# Nanobody mutants against a Paenibacillus antitoxin

The target was an MbcA/ParS/Xre antitoxin family protein from Paenibacillus.

Target sequence: MSDIYDIYGEKYNKDSWQKFVDIHQELYDPIDPLLKTKMSQTTIPKDIQIVLLAKLGEYTFQWIERTIPALDHQTPLSYLQTEQGTNALRAAIMRMPN

Starting nanobody, numbered sequentially along the chain: DVQLVESGGGLVQPGGSLRLSCAASGFFYSFFPMGWFRQAPGKEREFIGAISSRGGRTYYAISERGRFTISRDNSKNTLYLQMNSLRPEDTAVYYCAAADFVAPDLRRPSEYYYWGQGTLVTVSS

In silico complex, binder last:
Amino acid sequence: MSDIYDIYGEKYNKDSWQKFVDIHQELYDPIDPLLKTKMSQTTIPKDIQIVLLAKLGEYTFQWIERTIPALDHQTPLSYLQTEQGTNALRAAIMRMPN
Amino acid sequence: DVQLVESGGGLVQPGGSLRLSCAASGFFYSFFPMGWFRQAPGKEREFIGAISSRGGRTYYAISERGRFTISRDNSKNTLYLQMNSLRPEDTAVYYCAAADFVAPDLRRPSEYYYWGQGTLVTVSS
Repeated sequence: MSDIYDIYGEKYNKDSWQKFVDIHQELYDPIDPLLKTKMSQTTIPKDIQIVLLAKLGEYTFQWIERTIPALDHQTPLSYLQTEQGTNALRAAIMRMPN
Repeated sequence: DVQLVESGGGLVQPGGSLRLSCAASGFFYSFFPMGWFRQAPGKEREFIGAISSRGGRTYYAISERGRFTISRDNSKNTLYLQMNSLRPEDTAVYYCAAADFVAPDLRRPSEYYYWGQGTLVTVSS
């Protein structure tokens, strides 16, 4: 069975991700500054911070530490340890519509 | 802490209608995609349909297309299943469930974190 990195990495497209981030910027801008400050203290890349706060709000802080079946039963934070894993996480985040 | 509680089940005649509700508490309901499943005695759990976290997209099993409608009210932390034109084959325990935000296939029970206890629907003359 292919590695989860291979599956999501194959689907990752930088231009699509940037458009996705741009769409979420308007939802991110009015978010509570305290949540933005808390997020800025993490190691999460800024583009991912924008999307996660826009989509999950405060739930983000539980979600990033949660063992997720779709991520091969690993946490989002564990994926962020490599560039390949980070791109795989970006692809996974784009999967679900609001 | 986390609870999903189904209600609205009961006995209904063939051709009748029922509306099931699922009350959620103890978690950030509005950020979870939600699904409805059912299980008849001696059968595997069957996917009925699902709805995205904000309600912008709904998904239905092909066999249920046109008879059942899923909706949600995030202000009340409630999920709904409207069932019309009910048949004896619809007799089952109906479960609501909450999936992960990045679930790749909402038809799979393994994508769901939280499950209700179920509500019995009996369709019989």

All structures and binding outcomes described here came from computational prediction, not measurement.

## 1. F101W and Y113H

With F101W and Y113H, predicted binding deteriorated sharply versus the starting design, the first parent. In the parent's CDR3 loop, Phe101 lay against target Lys55, Leu56, Trp63 and Ile93, and Tyr113 against target Arg66 and Pro69. The mutant could not be placed reliably on the target. Tryptophan's extra bulk or histidine's smaller, more polar ring could have been responsible.

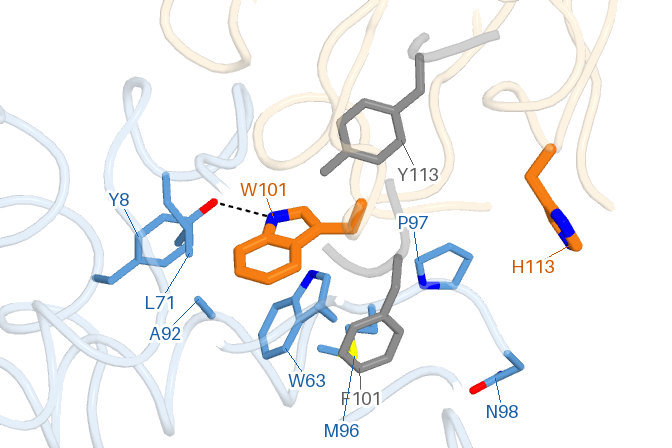
F101W and Y113H near target Trp63, Ala92 and Met96, with old side chains in gray, new ones in orange and target residues in blue. Dashes in these pictures mark polar contacts in a single prediction; the description keeps to bonds found in a majority of the models.

## 2. F101L

Predicted affinity for F101L was compromised. Leucine kept this CDR3 position nonpolar, yet the model gave no dependable binding arrangement. Hydrophobicity alone was apparently insufficient beside target Leu56 and Trp63, suggesting that residue shape mattered.

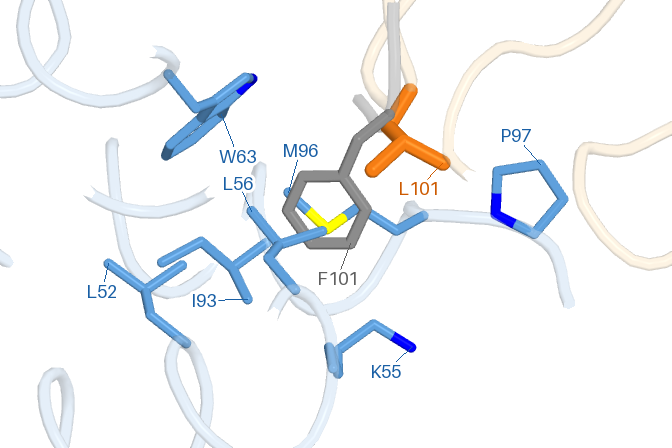
F101L beside target Leu56, Trp63 and Ile93.

## 3. S52L and F101V

If S52L and F101V were made, binding was expected to be much poorer. The parent's Ser52, in CDR2, touched target Pro97 and hydrogen-bonded to the backbone of target Asn98. Leucine lacks serine's hydroxyl, and valine at 101 has less reach than phenylalanine. Either could have hurt, but the mutant's placement was too uncertain to tell.

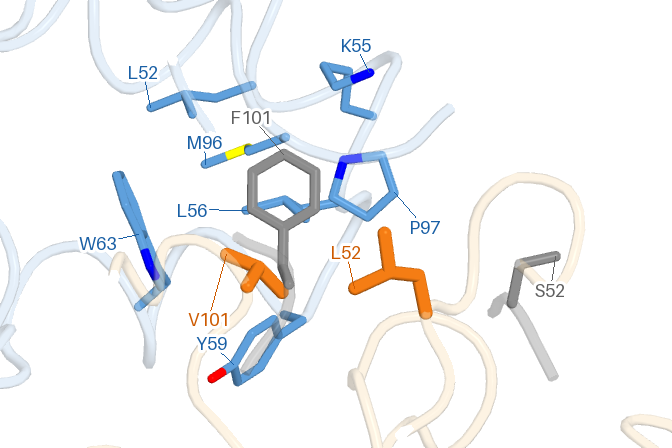
S52L and F101V with target Leu56, Trp63 and Pro97.

## 4. R54Q and Y114I

In the computational screen, R54Q with Y114I was predicted to weaken binding. Arg54 in CDR2 had hydrogen-bonded to the backbone of target Lys55 and rested on target Asn98, while Tyr114 in CDR3 had hydrogen-bonded to target Arg66. Glutamine is shorter than arginine and uncharged, and isoleucine's side chain cannot form hydrogen bonds. No trustworthy complex emerged, and the two effects could not be separated.

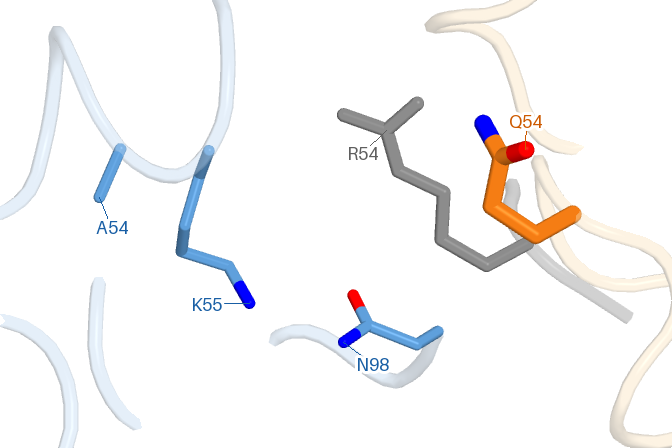
R54Q near target Ala54, Lys55 and Asn98.

## 5. S52L and G55H

On this prediction, S52L with G55H would make binding much weaker. The binder again lost the Ser52 hydroxyl, and histidine replaced its Gly55, which had only grazed target Asn98. The mutant's contacts were unresolved, but larger side chains may have disturbed the fit of CDR2 against the end of the target chain.

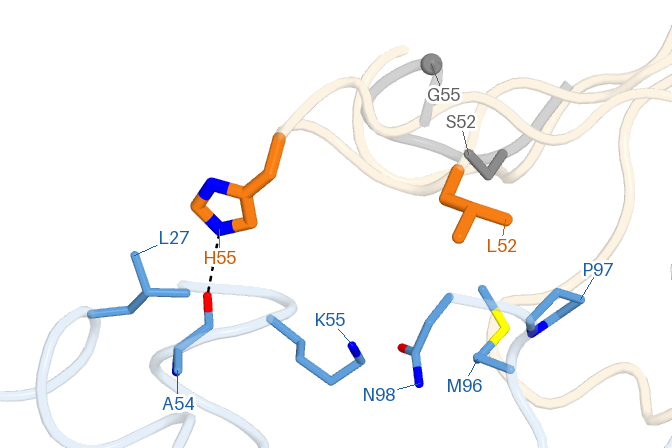
S52L and G55H near target Met96, Pro97 and Asn98.

## 6. Y113W

Y113W left the nanobody a far weaker binder in the model. Its Tyr113 had lain against target Arg66 and Pro69, whereas the tryptophan mutant had no well-defined position. This single mutation suggested that aromatic character was not enough, and that tyrosine's size or hydroxyl mattered.

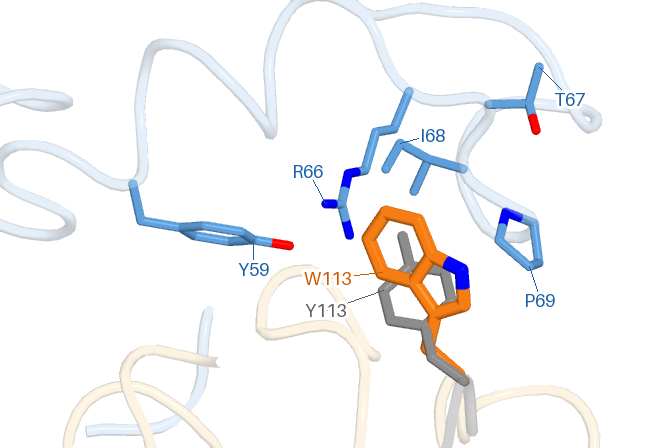
Y113W beside target Arg66, Ile68 and Pro69.

## 7. R54Q and F101P

With R54Q and F101P, predicted binding improved over the parent. Binder Gln54 stayed against target Asn98 but lacked arginine's hydrogen bond to the target Lys55 backbone. Binder Pro101 retained target Leu56 and Trp63, while exchanging Lys55 and Ile93 for Tyr59 and Met96. Elsewhere, binder Val102 gained contact with target Met96, and binder Arg57 lost contact with target Pro97.

Proline's compact ring restricts the backbone and may have shaped CDR3 to suit this nonpolar surface, although neither mutation was tested alone. This mutant became the parent.

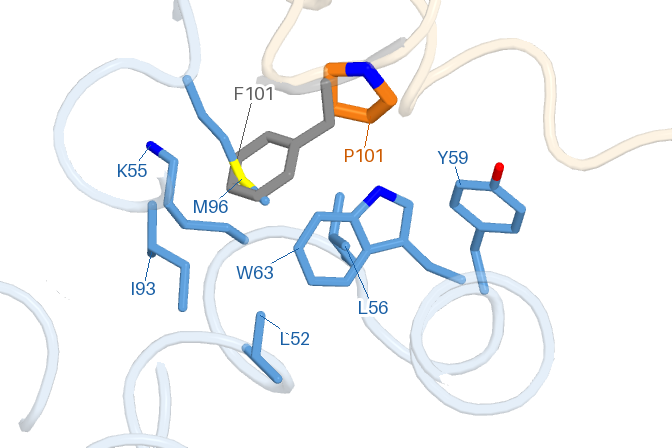
F101P among target Leu56, Tyr59, Trp63 and Met96.

## 8. F28S and D100L

Predicted affinity for F28S with D100L was severely compromised. Phe28 in CDR1 had covered Glu58, Tyr59 and Gln62 on the target's helical surface. Asp100 in CDR3 had hydrogen-bonded to target Trp63 and touched target Ile68. The mutant could not be positioned with confidence. Serine offers little packing surface and leucine's side chain cannot accept a hydrogen bond, so either loss was a plausible cause.

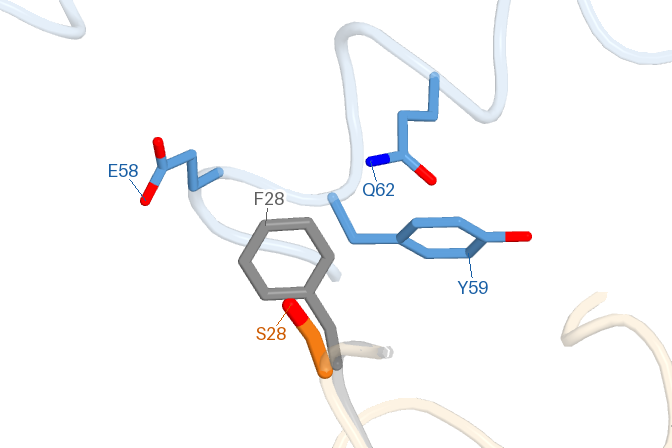
F28S near target Glu58, Tyr59 and Gln62, with the mutant superimposed on the parent's pose.

## 9. P101K

If P101K were made, binding was expected to be far poorer. Binder Pro101 had sat among target Leu56, Tyr59, Trp63 and Met96, and lysine yielded no reliable complex. A long, charged side chain probably suited this nonpolar patch badly, and proline's restraint on the loop was also gone.

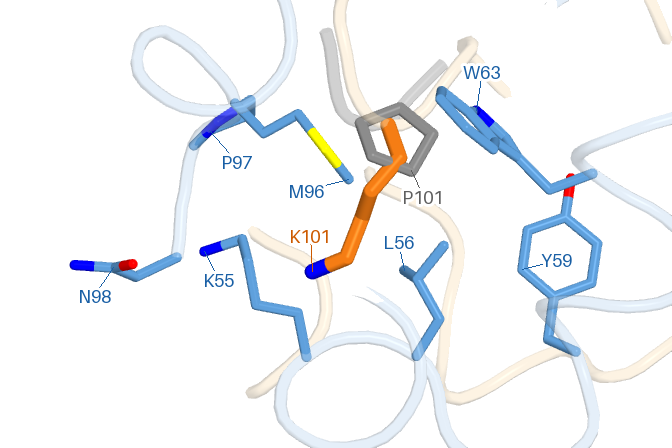
P101K near target Leu56, Tyr59, Trp63 and Met96.

## 10. F31V

In the screen, F31V was predicted to strengthen binding. Phe31 in CDR1 had contacted target Lys55, Leu56 and Tyr59, of which valine kept Leu56 and Tyr59. Binder Phe28 also lost contact with target Gln62. These losses did not explain the gain, though a smaller nonpolar residue may have fitted more easily against the target. F31V was carried forward into the parent.

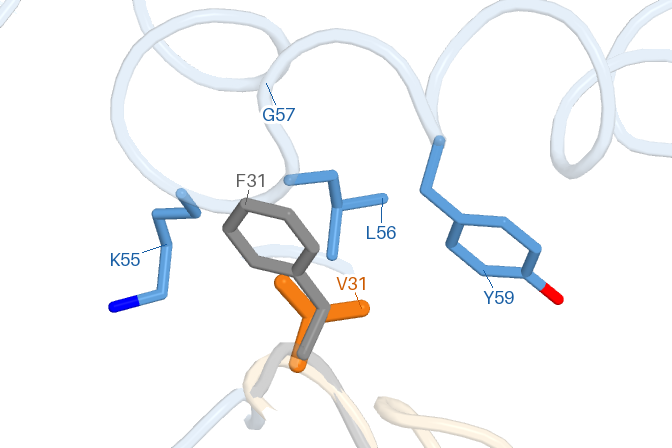
F31V beside target Lys55, Leu56 and Tyr59.

## 11. D100N and Y113T

On this prediction, D100N with Y113T would make binding much weaker. The parent's Asp100 hydrogen-bonded to target Trp63, and its Tyr113 met target Arg66 and Pro69. Asparagine can still accept a hydrogen bond but has no charge, while threonine lacks tyrosine's broad ring. The mutant's binding geometry was uncertain, and neither mutation could be singled out.

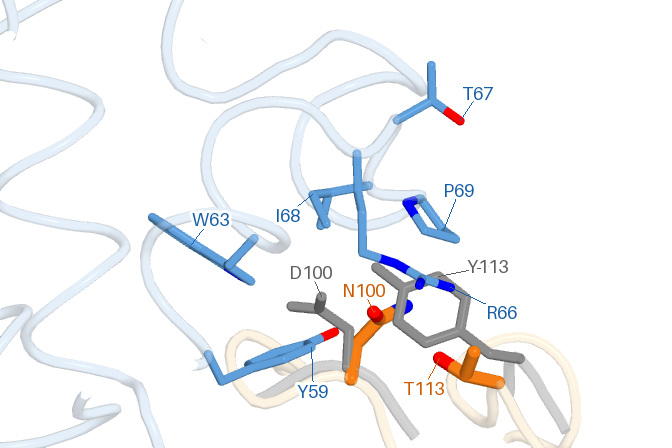
D100N and Y113T with target Trp63, Arg66, Ile68 and Pro69.

## 12. V102A and P104A

V102A and P104A left the nanobody a stronger predicted binder. In CDR3, Val102 had contacted target Trp63, Ala92 and Met96, whereas Ala102 kept only Met96. Binder Pro104 had rested on target Ala70 and made a backbone hydrogen bond to target Arg95, whereas Ala104 merely brushed target Tyr8, Ala70 and Arg95.

The reduced contacts did not account for the improvement. Smaller residues may have let the loop settle with less strain. Both mutations joined the parent.

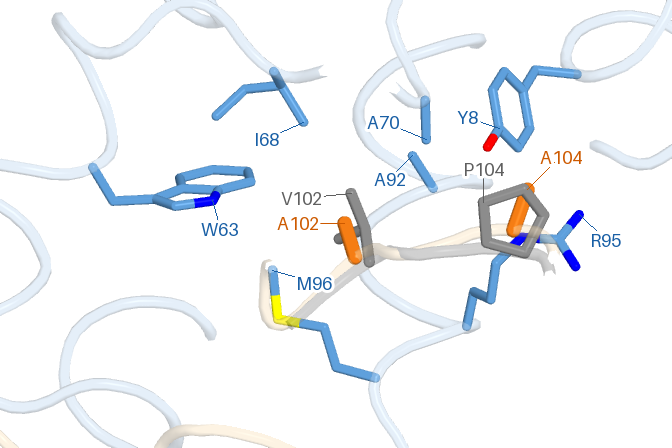
V102A and P104A near target Trp63, Ala70, Arg95 and Met96.

## 13. A102F and A104L

With A102F and A104L, predicted binding deteriorated greatly versus the parent. Binder Phe102 reached beyond target Met96 to Leu52, Leu56, Trp63 and Ile93, and binder Leu104 settled against target Tyr8 and Ala70. However, Gln54 and Gly56 in CDR2 lost their backbone hydrogen bonds with target Asn98. Added bulk in CDR3 may have shifted the binder, gaining local packing at the expense of another loop.

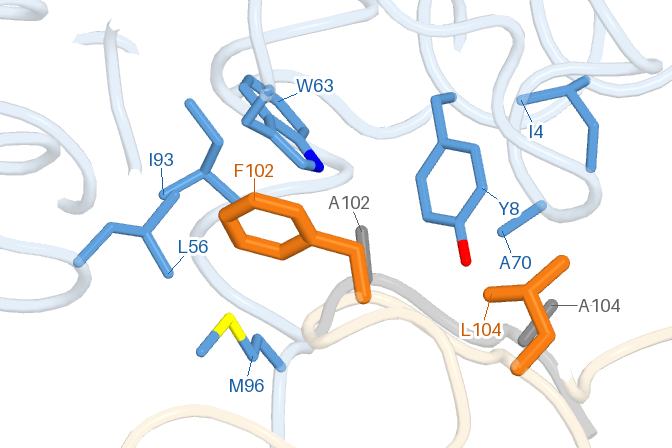
A102F and A104L among target Tyr8, Trp63, Ala70 and Met96.

## 14. S52K

Predicted affinity for S52K was reduced. Binder Lys52 still touched target Pro97, but hydrogen-bonded to the backbone of target Arg95 instead of Asn98. Binder Gln54 and Gly56 also lost their backbone pairing with target Asn98. The longer side chain seemed to have displaced CDR2, at a cost that its new bond did not repay.

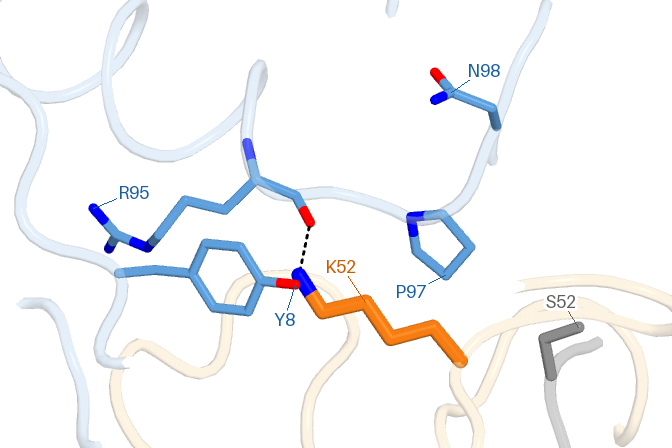
S52K near target Arg95, Pro97 and Asn98.

## 15. G55Q and E111A

If G55Q and E111A were made, binding was expected to be much poorer. Binder Gln55 kept glycine's backbone hydrogen bond with target Asn98, and both it and binder Ser52 gained packing there. Binder Gln54 traded its packing on Asn98 for packing and a hydrogen bond with target Lys55, while binder Gly56 lost its backbone bond to Asn98.

In CDR3, Glu111 had only skimmed target Pro69 and Ala70, and alanine made no persistent contact. The rearranged CDR2 was a plausible cause, but an effect of E111A could not be excluded.

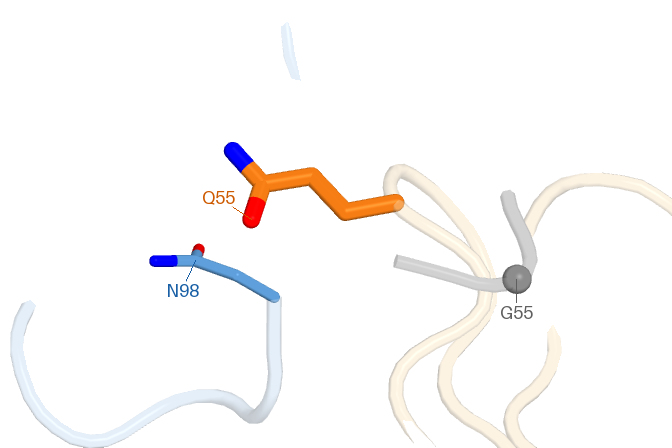
G55Q beside target Asn98, with the parent superimposed on the mutant's pose.

## 16. S52R and G55Y

In the screen, S52R with G55Y was predicted to weaken binding greatly. Like lysine, binder Arg52 bonded to the backbone of target Arg95 instead of Asn98, and it also left target Pro97. Binder Tyr55 lost glycine's backbone bond and found no stable partner, while binder Gln54 and Gly56 lost their hold on target Asn98. A contact gained between binder Pro101 and target Trp63 apparently could not offset the release of CDR2.

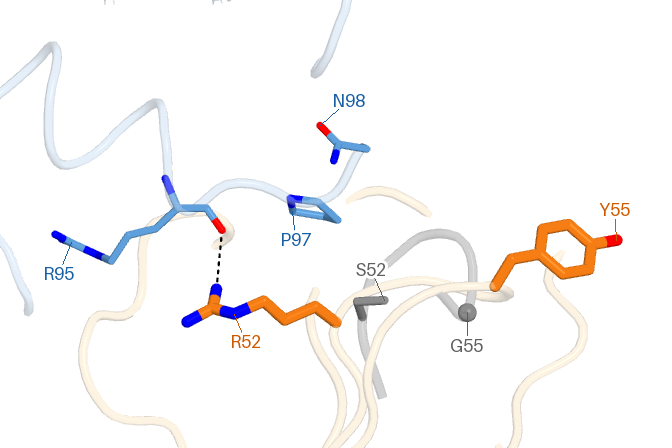
S52R and G55Y near target Arg95, Pro97 and Asn98.

## 17. A102Y and Y114E

A102Y and Y114E left the nanobody a far weaker predicted binder. Binder Tyr102 added target Leu52, Leu56, Trp63 and Ile93 to alanine's Met96 contact, and binder Glu114 replaced a hydrogen bond to target Arg66 with a salt bridge. Meanwhile, binder Gln54 lost its backbone bond and packing with target Asn98, and binder Pro101 lost target Met96. The resemblance to mutant 13 suggested that a large ring at 102 disturbed the wider fit, although that change was never isolated.

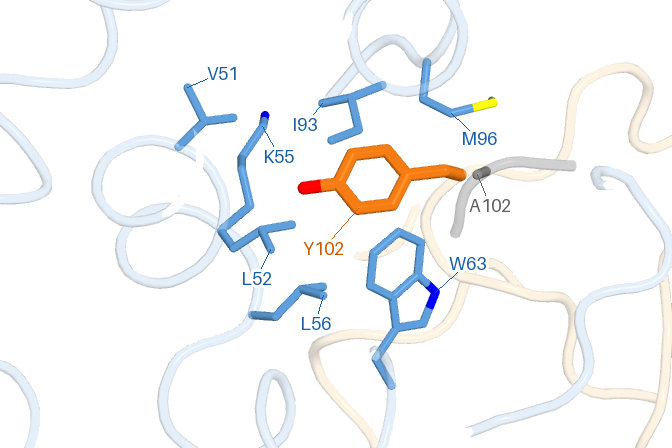
A102Y among target Leu52, Leu56, Trp63, Ile93 and Met96.

## Best design and target preferences

Mutant 12 was the best design overall. It carried F31V, R54Q, F101P, V102A and P104A, had a confidently modelled interface, and was predicted to bind far better than the starting nanobody.

Final sequence: DVQLVESGGGLVQPGGSLRLSCAASGFFYSVFPMGWFRQAPGKEREFIGAISSQGGRTYYAISERGRFTISRDNSKNTLYLQMNSLRPEDTAVYYCAAADPAAADLRRPSEYYYWGQGTLVTVSS

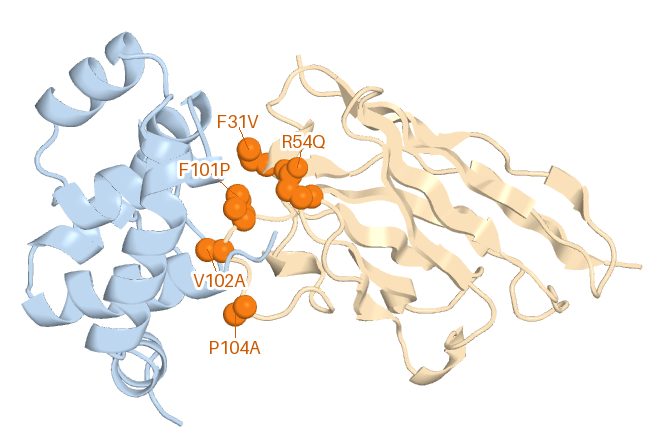
The final complex, with the target in pale blue, the binder in pale orange and side chains that differ from the start as orange spheres.

Against the target's nonpolar patch of Leu56, Tyr59 and Met96, the predictions favored compact nonpolar binder residues: Val31, Pro101 and Ala102, with alanine nearby at 104. Of these, only valine's benefit was isolated. Binder Phe28 and Phe32 supplied aromatic packing on target Tyr59. Further along, the favored designs kept binder Asp100 as a hydrogen-bond acceptor for target Trp63, the Tyr113 ring against target Arg66 and Pro69, and Tyr114 hydrogen-bonded to target Arg66.

At the target's terminal Pro97 and Asn98, the predictions favored a closely fitting CDR2, with a small hydroxyl side chain at Ser52 and backbone hydrogen bonds from Gln54, Gly55 and Gly56.

On the binder, they disfavored lysine at 52, leucine or lysine at 101, and tryptophan at 113, as well as combinations that put bulky residues at 52, 55 or 102. Overall, they favored keeping all three loops seated together over adding contacts that loosened the backbone pairing with target Asn98.